Student: The target is the bacterial Holliday junction resolvase RuvX.

Target sequence: MTTIGLDPGQRTGVAIYRDGKLCELRTVAPAEIEALIVEHAPALVVFEDSRMQSPVFSRGTNPRAMLKIARNVGEIDQLCRQIDDMSKRLGAECVGVSPLRKGSKLTAARFAKVTGWPGRSNQHERDAAMVAWPYRRLK

Starting binder: EEEEEEEDEDEEEEAEEESAESERLALFLTLLDFFLWYMENMVLRARRFLAALRASGGGGGPGKAVREFLERERRDYRAFKASFKEDVERLLNQ

A model of the two together, with the target as the first chain:
């Protein structure tokens, strides 16, 4: 049973679970996501779905910063919609989840202890792995 | 795009009992954060499903939609339960 975790963005984190074990971490561009789903034929795709959370603008955020934040949010929202649509089209079950809690964003050292991952990782890859962590034992 | 690097710990202390206890606490807090995060997502999905049912005015055949929702939630909960059991066992066996 294969499960894919995704942290959508211009640099998209990807984690591949096989039978509950973390086997692969990658960082890809959005255009590569469909090919990954085709290649691994997962039973489940779990992704951080930015559509489940509205942006919060702090007091004092200037208009130019707010426009940039809004554009970035819109781009990620569209990518999340595309992931949902392509997963369904390709026959994978799909679960969108809210953004990870701050305490669940792990450093490389903590991530290695939690998952047993022996190699290098970046934050996008670690977040993708942790998004799917509760679902890794799908049967 | 920010890549988190591990902190430089070349002079790290070997405070055996306090360091080990602090590490177990950190793992416990991480496990609790995942538990809470999963439960919050369950609540969010249920609220969205109820809102969608109410917006449709209960027309048509809601039984199929309700069945599909419950089947997906049961599938996801089974996966979470197996995962959480494994995580708890690892924590208790340290």
């Amino acid at each position: 049973m294969t499960t894919i975790g995704l942290d959508p963005g211009q640099r998209t984190g990807v984690a591949i679970y096989r039978d509950g074990k973390l086997c692969e971490l990658r960082t890809v561009a959005p255009a590569e996501i469909e090919a990954l789903i085709v290649e691994h034929a997962p039973a489940l795709v779990v992704f951080e779905d930015s559509r489940m959370q509205s942006p919060v603008f702090s007091r004092g955020t200037n208009p130019r910063a707010m426009l940039k934040i809004a554009r970035n949010v819109g781009e990620i929202d569209q990518l999340c919609r595309q992931i949902d649509d392509m997963s369904k089209r390709l026959g994978a079950e799909c679960v969108g989840v809210s953004p990870l809690r701050k305490g669940s964003k792990l450093t490389a050292a903590r991530f290695a202890k939690v998952t047993g991952w022996p190699g290098r990782s970046n934050q996008h890859e670690r977040d993708a792995a942790m998004v799917a962590w509760p679902y890794r034992r799908l049967k | 795009e920010e890549e988190e690097e591990e902190e430089d710990e070349d002079e790290e202390e070997e405070a055996e009992e306090e360091s080990a206890e602090s590490e177990r606490l950190a793992l416990f807090l991480t496990l609790l954060d995942f538990f809470l995060w999963y439960m919050e997502n369950m609540v969010l999905r249920a609220r969205r499903f109820l809102a969608a049912l109410r917006a449709s005015g209960g027309g048509g055949g809601p039984g199929k939609a309700v069945r599909e929702f419950l089947e997906r939630e049961r599938r996801d909960y089974r996966a979470f339960k197996a995962s959480f059991k494994e995580d708890v066992e690892r924590l208790l066996n340290q």

Tutor: All the structures and outcomes we discuss are computed, with no measurements behind them.

Student: What happens with Trp37 to Asp, in the binder's second helix?

Tutor: It is predicted to be harmless. Tryptophan lies against the target's Val97, Leu100, Arg101, Val131 and Pro134 and hydrogen-bonds to Ser98 and the Pro99 backbone. Aspartate keeps only Arg101, now as a salt bridge, which may offset the lost packing. The parent sequence, our best so far, stays unchanged.

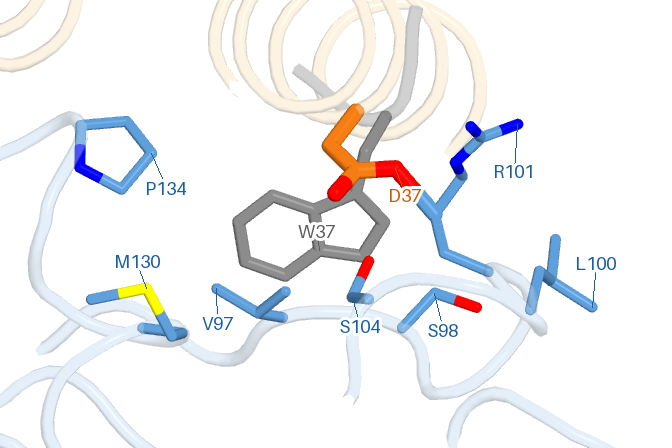
Trp37 to Asp near the target's Val97, Arg101 and Pro134, with the old side chain gray, the new one orange and target residues blue. Throughout, dashed lines are the polar contacts of just the one model drawn; the discussion ignores those that don't recur across predictions.

Student: And Tyr38 to Phe, next door?

Tutor: This substitution is predicted to be tolerated, without gain. Phenylalanine still rests against the target's Tyr135 and also touches Pro134, so the hydroxyl appears dispensable. We keep tyrosine.

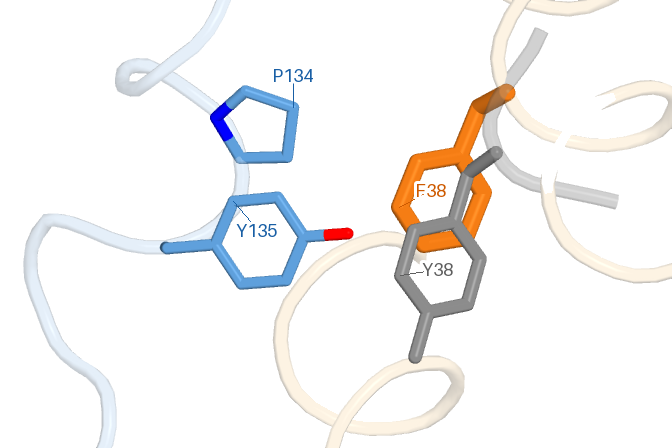
Tyr38 to Phe beside the target's Pro134 and Tyr135.

Student: What about Arg75 to Glu, in the third helix?

Tutor: The charge reversal is predicted to be harmless, though not adopted. Arginine forms a salt bridge with the target's Glu93 and packs against Leu138. Glutamate finds no lasting partner, but the binder shifts and its Thr30 meets the target's Ser104 and Leu106, perhaps compensating.

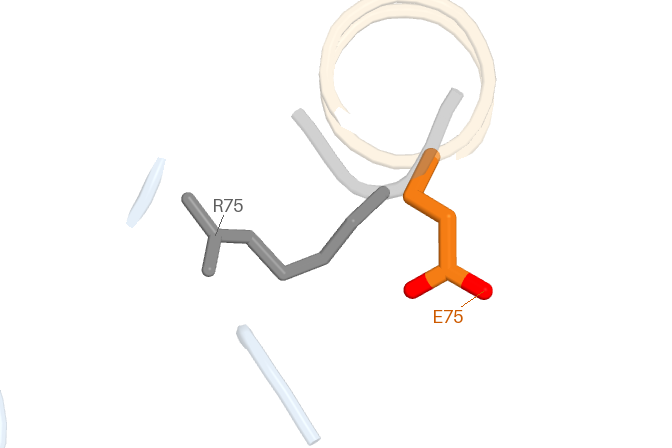
Arg75 to Glu, with the old binder overlaid on the new pose and no target residue near enough to draw.

Student: How does Leu36 to Phe fare, in the second helix?

Tutor: It is predicted to be neutral, so leucine stays. Both side chains only graze the target's Arg101, which suggests the larger ring has little to grip.

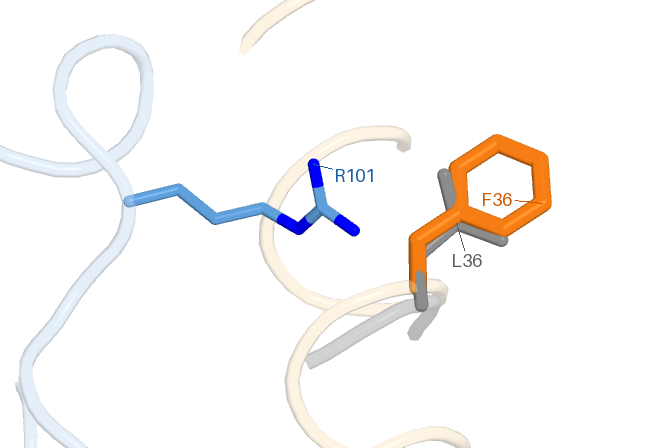
Leu36 to Phe near the target's Arg101.

Student: And Phe34 to Asn, on the same helix?

Tutor: The variant is predicted to be tolerated, but no better than the parent sequence, which stands. The ring packs against the target's Ser104 and Met130, whereas the smaller, polar asparagine touches Pro134. New contacts elsewhere, including binder Leu27 with target Val114, may balance the loss.

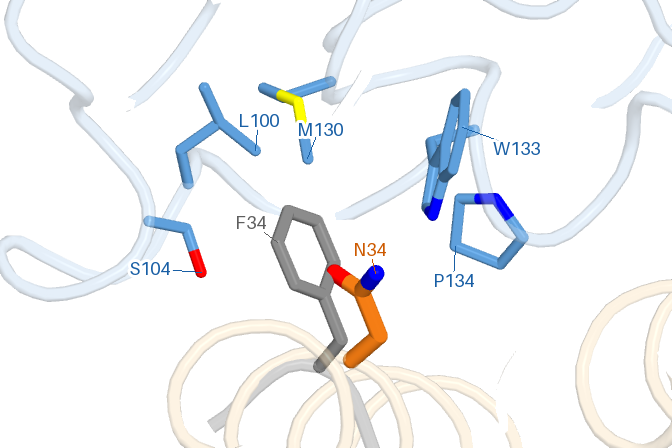
Phe34 to Asn among the target's Ser104, Met130 and Pro134.

Student: What does Ala26 to Gln do, earlier in that helix?

Tutor: It is predicted to be harmless. Alanine hardly reaches the target's Arg110, while the longer glutamine leans against it. That brings no clear benefit, so alanine remains.

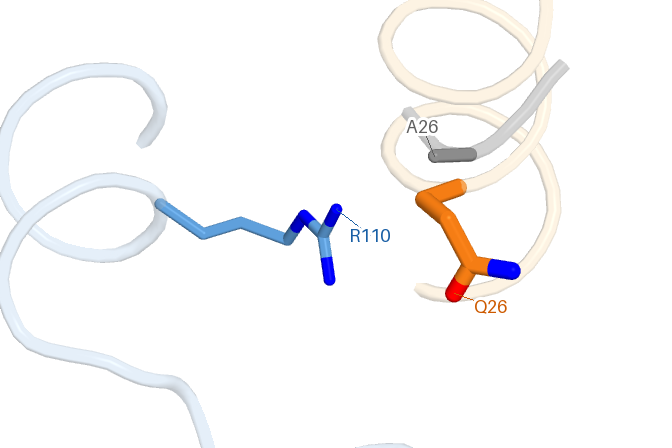
Ala26 to Gln beside the target's Arg110.

Student: Back in the third helix, what about Arg75 to Gln?

Tutor: This one is predicted to be harmful and is dropped. Arginine's contacts with the target's Glu93 and Leu138 disappear, the binder shifts, and its Glu86 loses a salt bridge to target Arg136. Glutamate also gives up arginine's contacts, so the difference may lie in how the binder resettles.

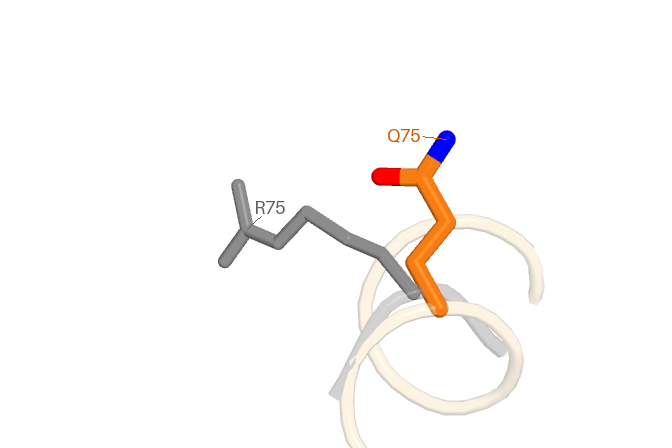
Arg75 to Gln, with the old binder overlaid on the new pose and no target residue within drawing range.

Student: And Tyr38 to Leu, in the second helix?

Tutor: It is predicted to be severely damaging, and we discard it. Tyrosine packs against the target's Tyr135, but with leucine the binder has no reliable placement. Since phenylalanine is tolerated, a flat aromatic ring seems to matter more than hydrophobicity alone.

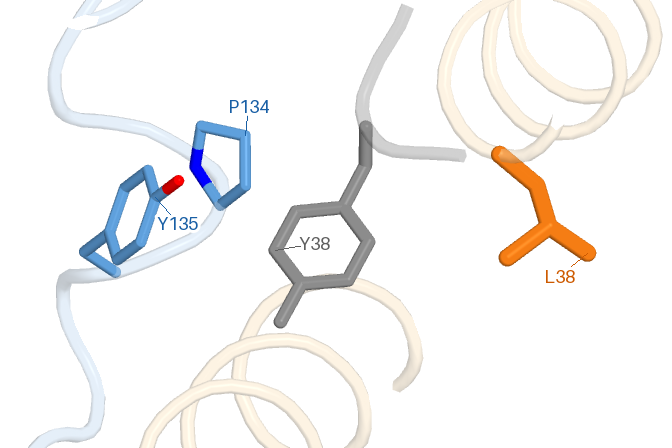
Tyr38 to Leu near the target's Pro134 and Tyr135, with the variant overlaid on the earlier pose.

Student: What about Glu3 to Gly, in a loop near the binder's N-terminus?

Tutor: The change is predicted to be neutral. Neither residue keeps in contact with the target, which probably explains the indifference. The parent sequence is retained.

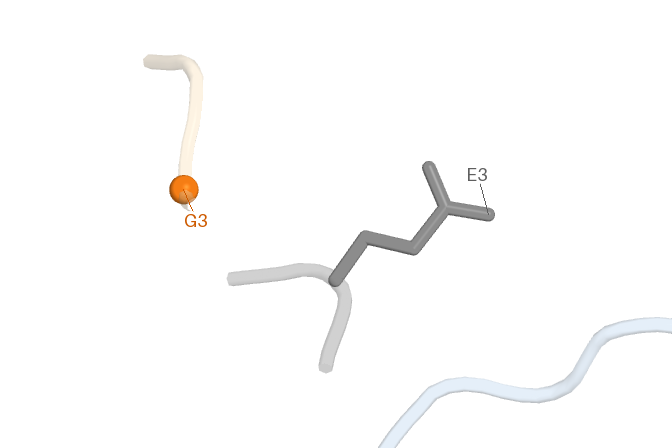
Glu3 to Gly, with the old binder overlaid on the new pose and no target residue close enough to show.

Student: How about Arg75 to Asn?

Tutor: Asparagine is predicted to be very harmful, so arginine stays. It loses the target's Glu93 and Leu138, but so do glutamate and glutamine, and contacts alone don't explain their different outcomes. Asparagine's poor fit in helices might contribute.

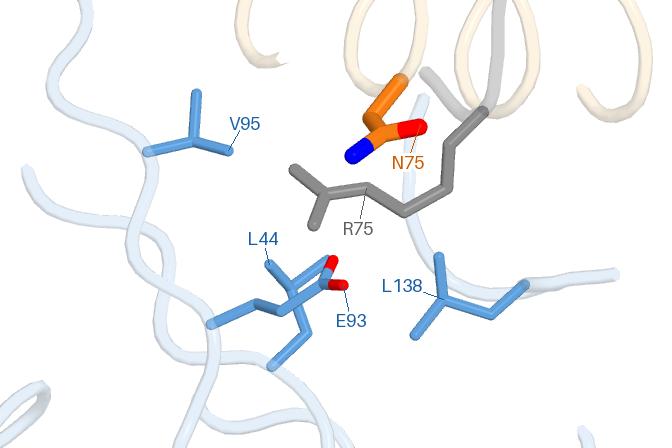
Arg75 to Asn near the target's Glu93, Val95 and Leu138.

Student: And Arg90 to Ile, near the end of the third helix?

Tutor: This variant is predicted to be strongly damaging and is set aside. Arginine sits near the target's like-charged Arg136, and isoleucine makes no stable contact, so the local chemistry offers little explanation. The cost may be indirect, as binder Trp37 and Tyr38 lose their packing with target Pro134 and Tyr135, respectively.

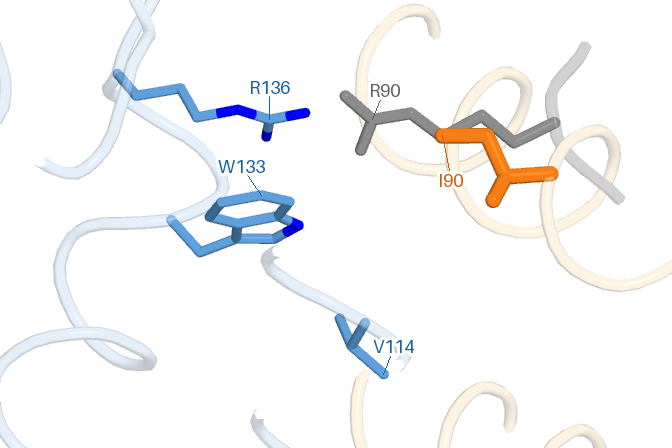
Arg90 to Ile near the target's Val114, Trp133 and Arg136.

Student: What happens with Ser83 to Asp, on that helix?

Tutor: It is predicted to be harmful, so we keep serine. Serine nestles against the target's Pro134 and hydrogen-bonds to its backbone. Aspartate instead forms a salt bridge with Arg137. Its charged side chain cannot donate a hydrogen bond to a backbone carbonyl, and the new pairing apparently fails to compensate.

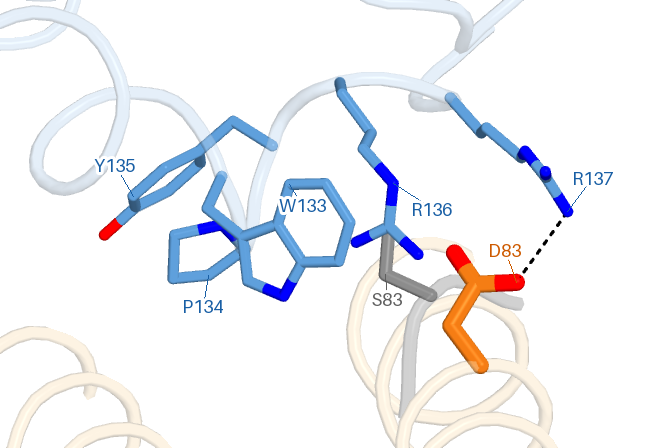
Ser83 to Asp beside the target's Pro134 and Arg137.

Student: And Asn41 to Ser, in the second helix?

Tutor: The substitution is predicted to be helpful and enters the parent sequence. Serine preserves asparagine's packing on the target's Val97 and its hydrogen bond to the Ser98 backbone, losing the bond to that side chain. A smaller residue may let the helix settle better, since binder Phe34 gains target Trp133 and Pro134, and binder Trp37 gains Met130.

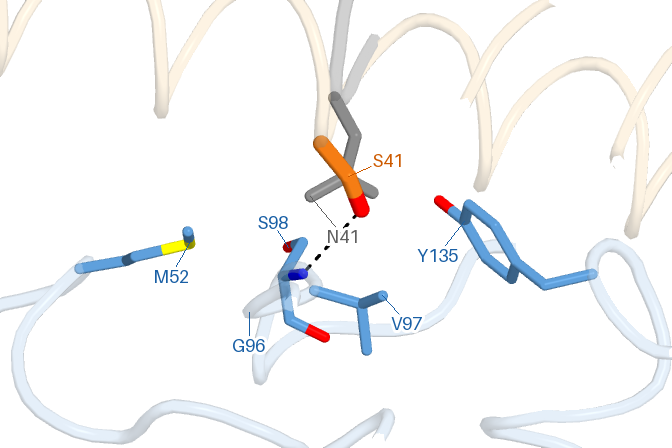
Asn41 to Ser beside the target's Val97 and Ser98.

Student: What about Asp76 to Arg, in the third helix?

Tutor: Arginine is predicted to be advantageous and joins Ser41 in the parent sequence. Aspartate touches the target's Val95 and Tyr135. Arginine keeps Val95 and forms a salt bridge with Glu93, so a long, positive side chain plausibly suits this acidic spot. The pose also shifts, with binder Arg45 hydrogen-bonding to target Tyr135, which may contribute.

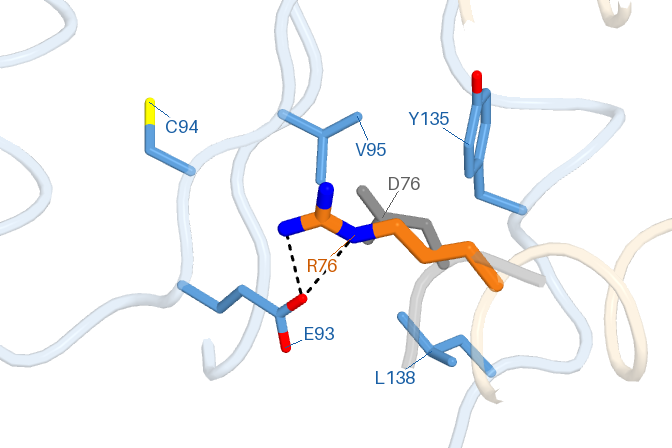
Asp76 to Arg near the target's Glu93, Val95 and Tyr135.

Student: How does Asp87 to Thr fare, further along?

Tutor: It is predicted to be damaging and is not kept. Both residues hydrogen-bond to the target's Trp133, but threonine loses the packing there and the salt bridge to Arg136. The negative charge probably matters beside that arginine.

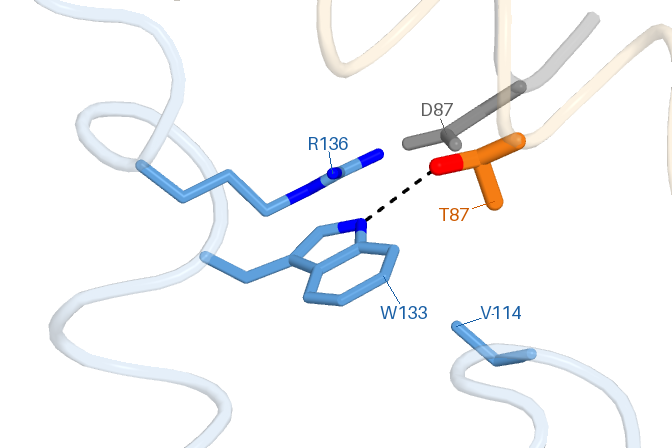
Asp87 to Thr beside the target's Trp133 and Arg136.

Student: And Thr30 to Asp, in the second helix?

Tutor: This is predicted to be harmless, with no net gain, so threonine stays. It only brushes the target's Leu106 and Arg110. Aspartate forms a salt bridge with Arg110, but binder Glu86 loses its bridge to target Arg136, perhaps cancelling the benefit.

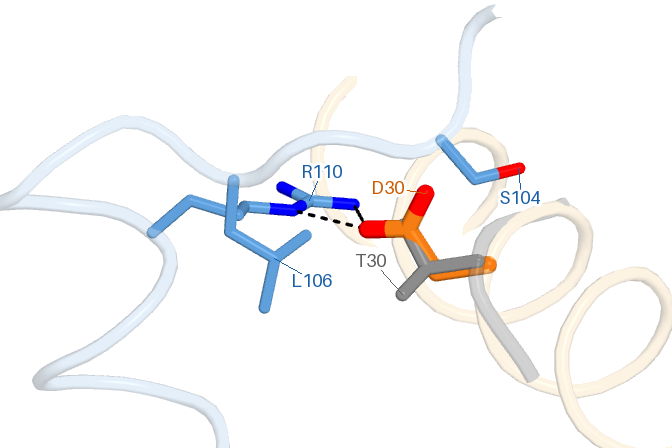
Thr30 to Asp near the target's Leu106 and Arg110.

Student: Which design is best overall?

Tutor: The one combining Asn41 to Ser and Asp76 to Arg. It is predicted to be far better than the start, with a confidently modelled interface.

Final binder: EEEEEEEDEDEEEEAEEESAESERLALFLTLLDFFLWYMESMVLRARRFLAALRASGGGGGPGKAVREFLERERRRYRAFKASFKEDVERLLNQ

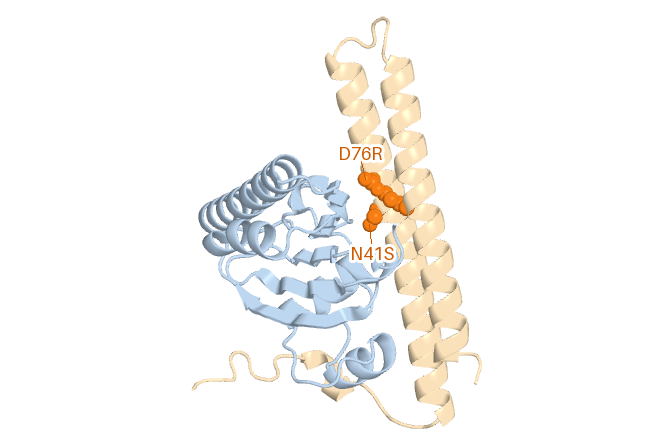
The final complex, with the target pale blue, the binder pale orange and the substituted side chains as orange spheres.

Student: So what does this target want from a binder?

Tutor: The binder's second and third helices carry most of the interface. On the second, the predictions favor an aromatic ring at 38 against the target's Tyr135, and a small serine at 41 that hydrogen-bonds to the target's Ser98 backbone. Binder Phe34 and Trp37 cover hydrophobic surface around target Met130, though each tolerates the polar replacement tried.

On the third helix, they favor arginines at 75 and 76 facing the target's Glu93, serine at 83 for the target's Pro134 backbone, and aspartate at 87 for its Trp133 and Arg136. Binder Arg90 is worth keeping, although the reason is unclear.

They argue against leucine at 38, glutamine or asparagine at 75, aspartate at 83, threonine at 87 and isoleucine at 90. A new salt bridge alone promises little: those at binder positions 30, 37 and 83 bring no predicted improvement, and the helpful one at 76 comes with its Val95 packing on the target preserved.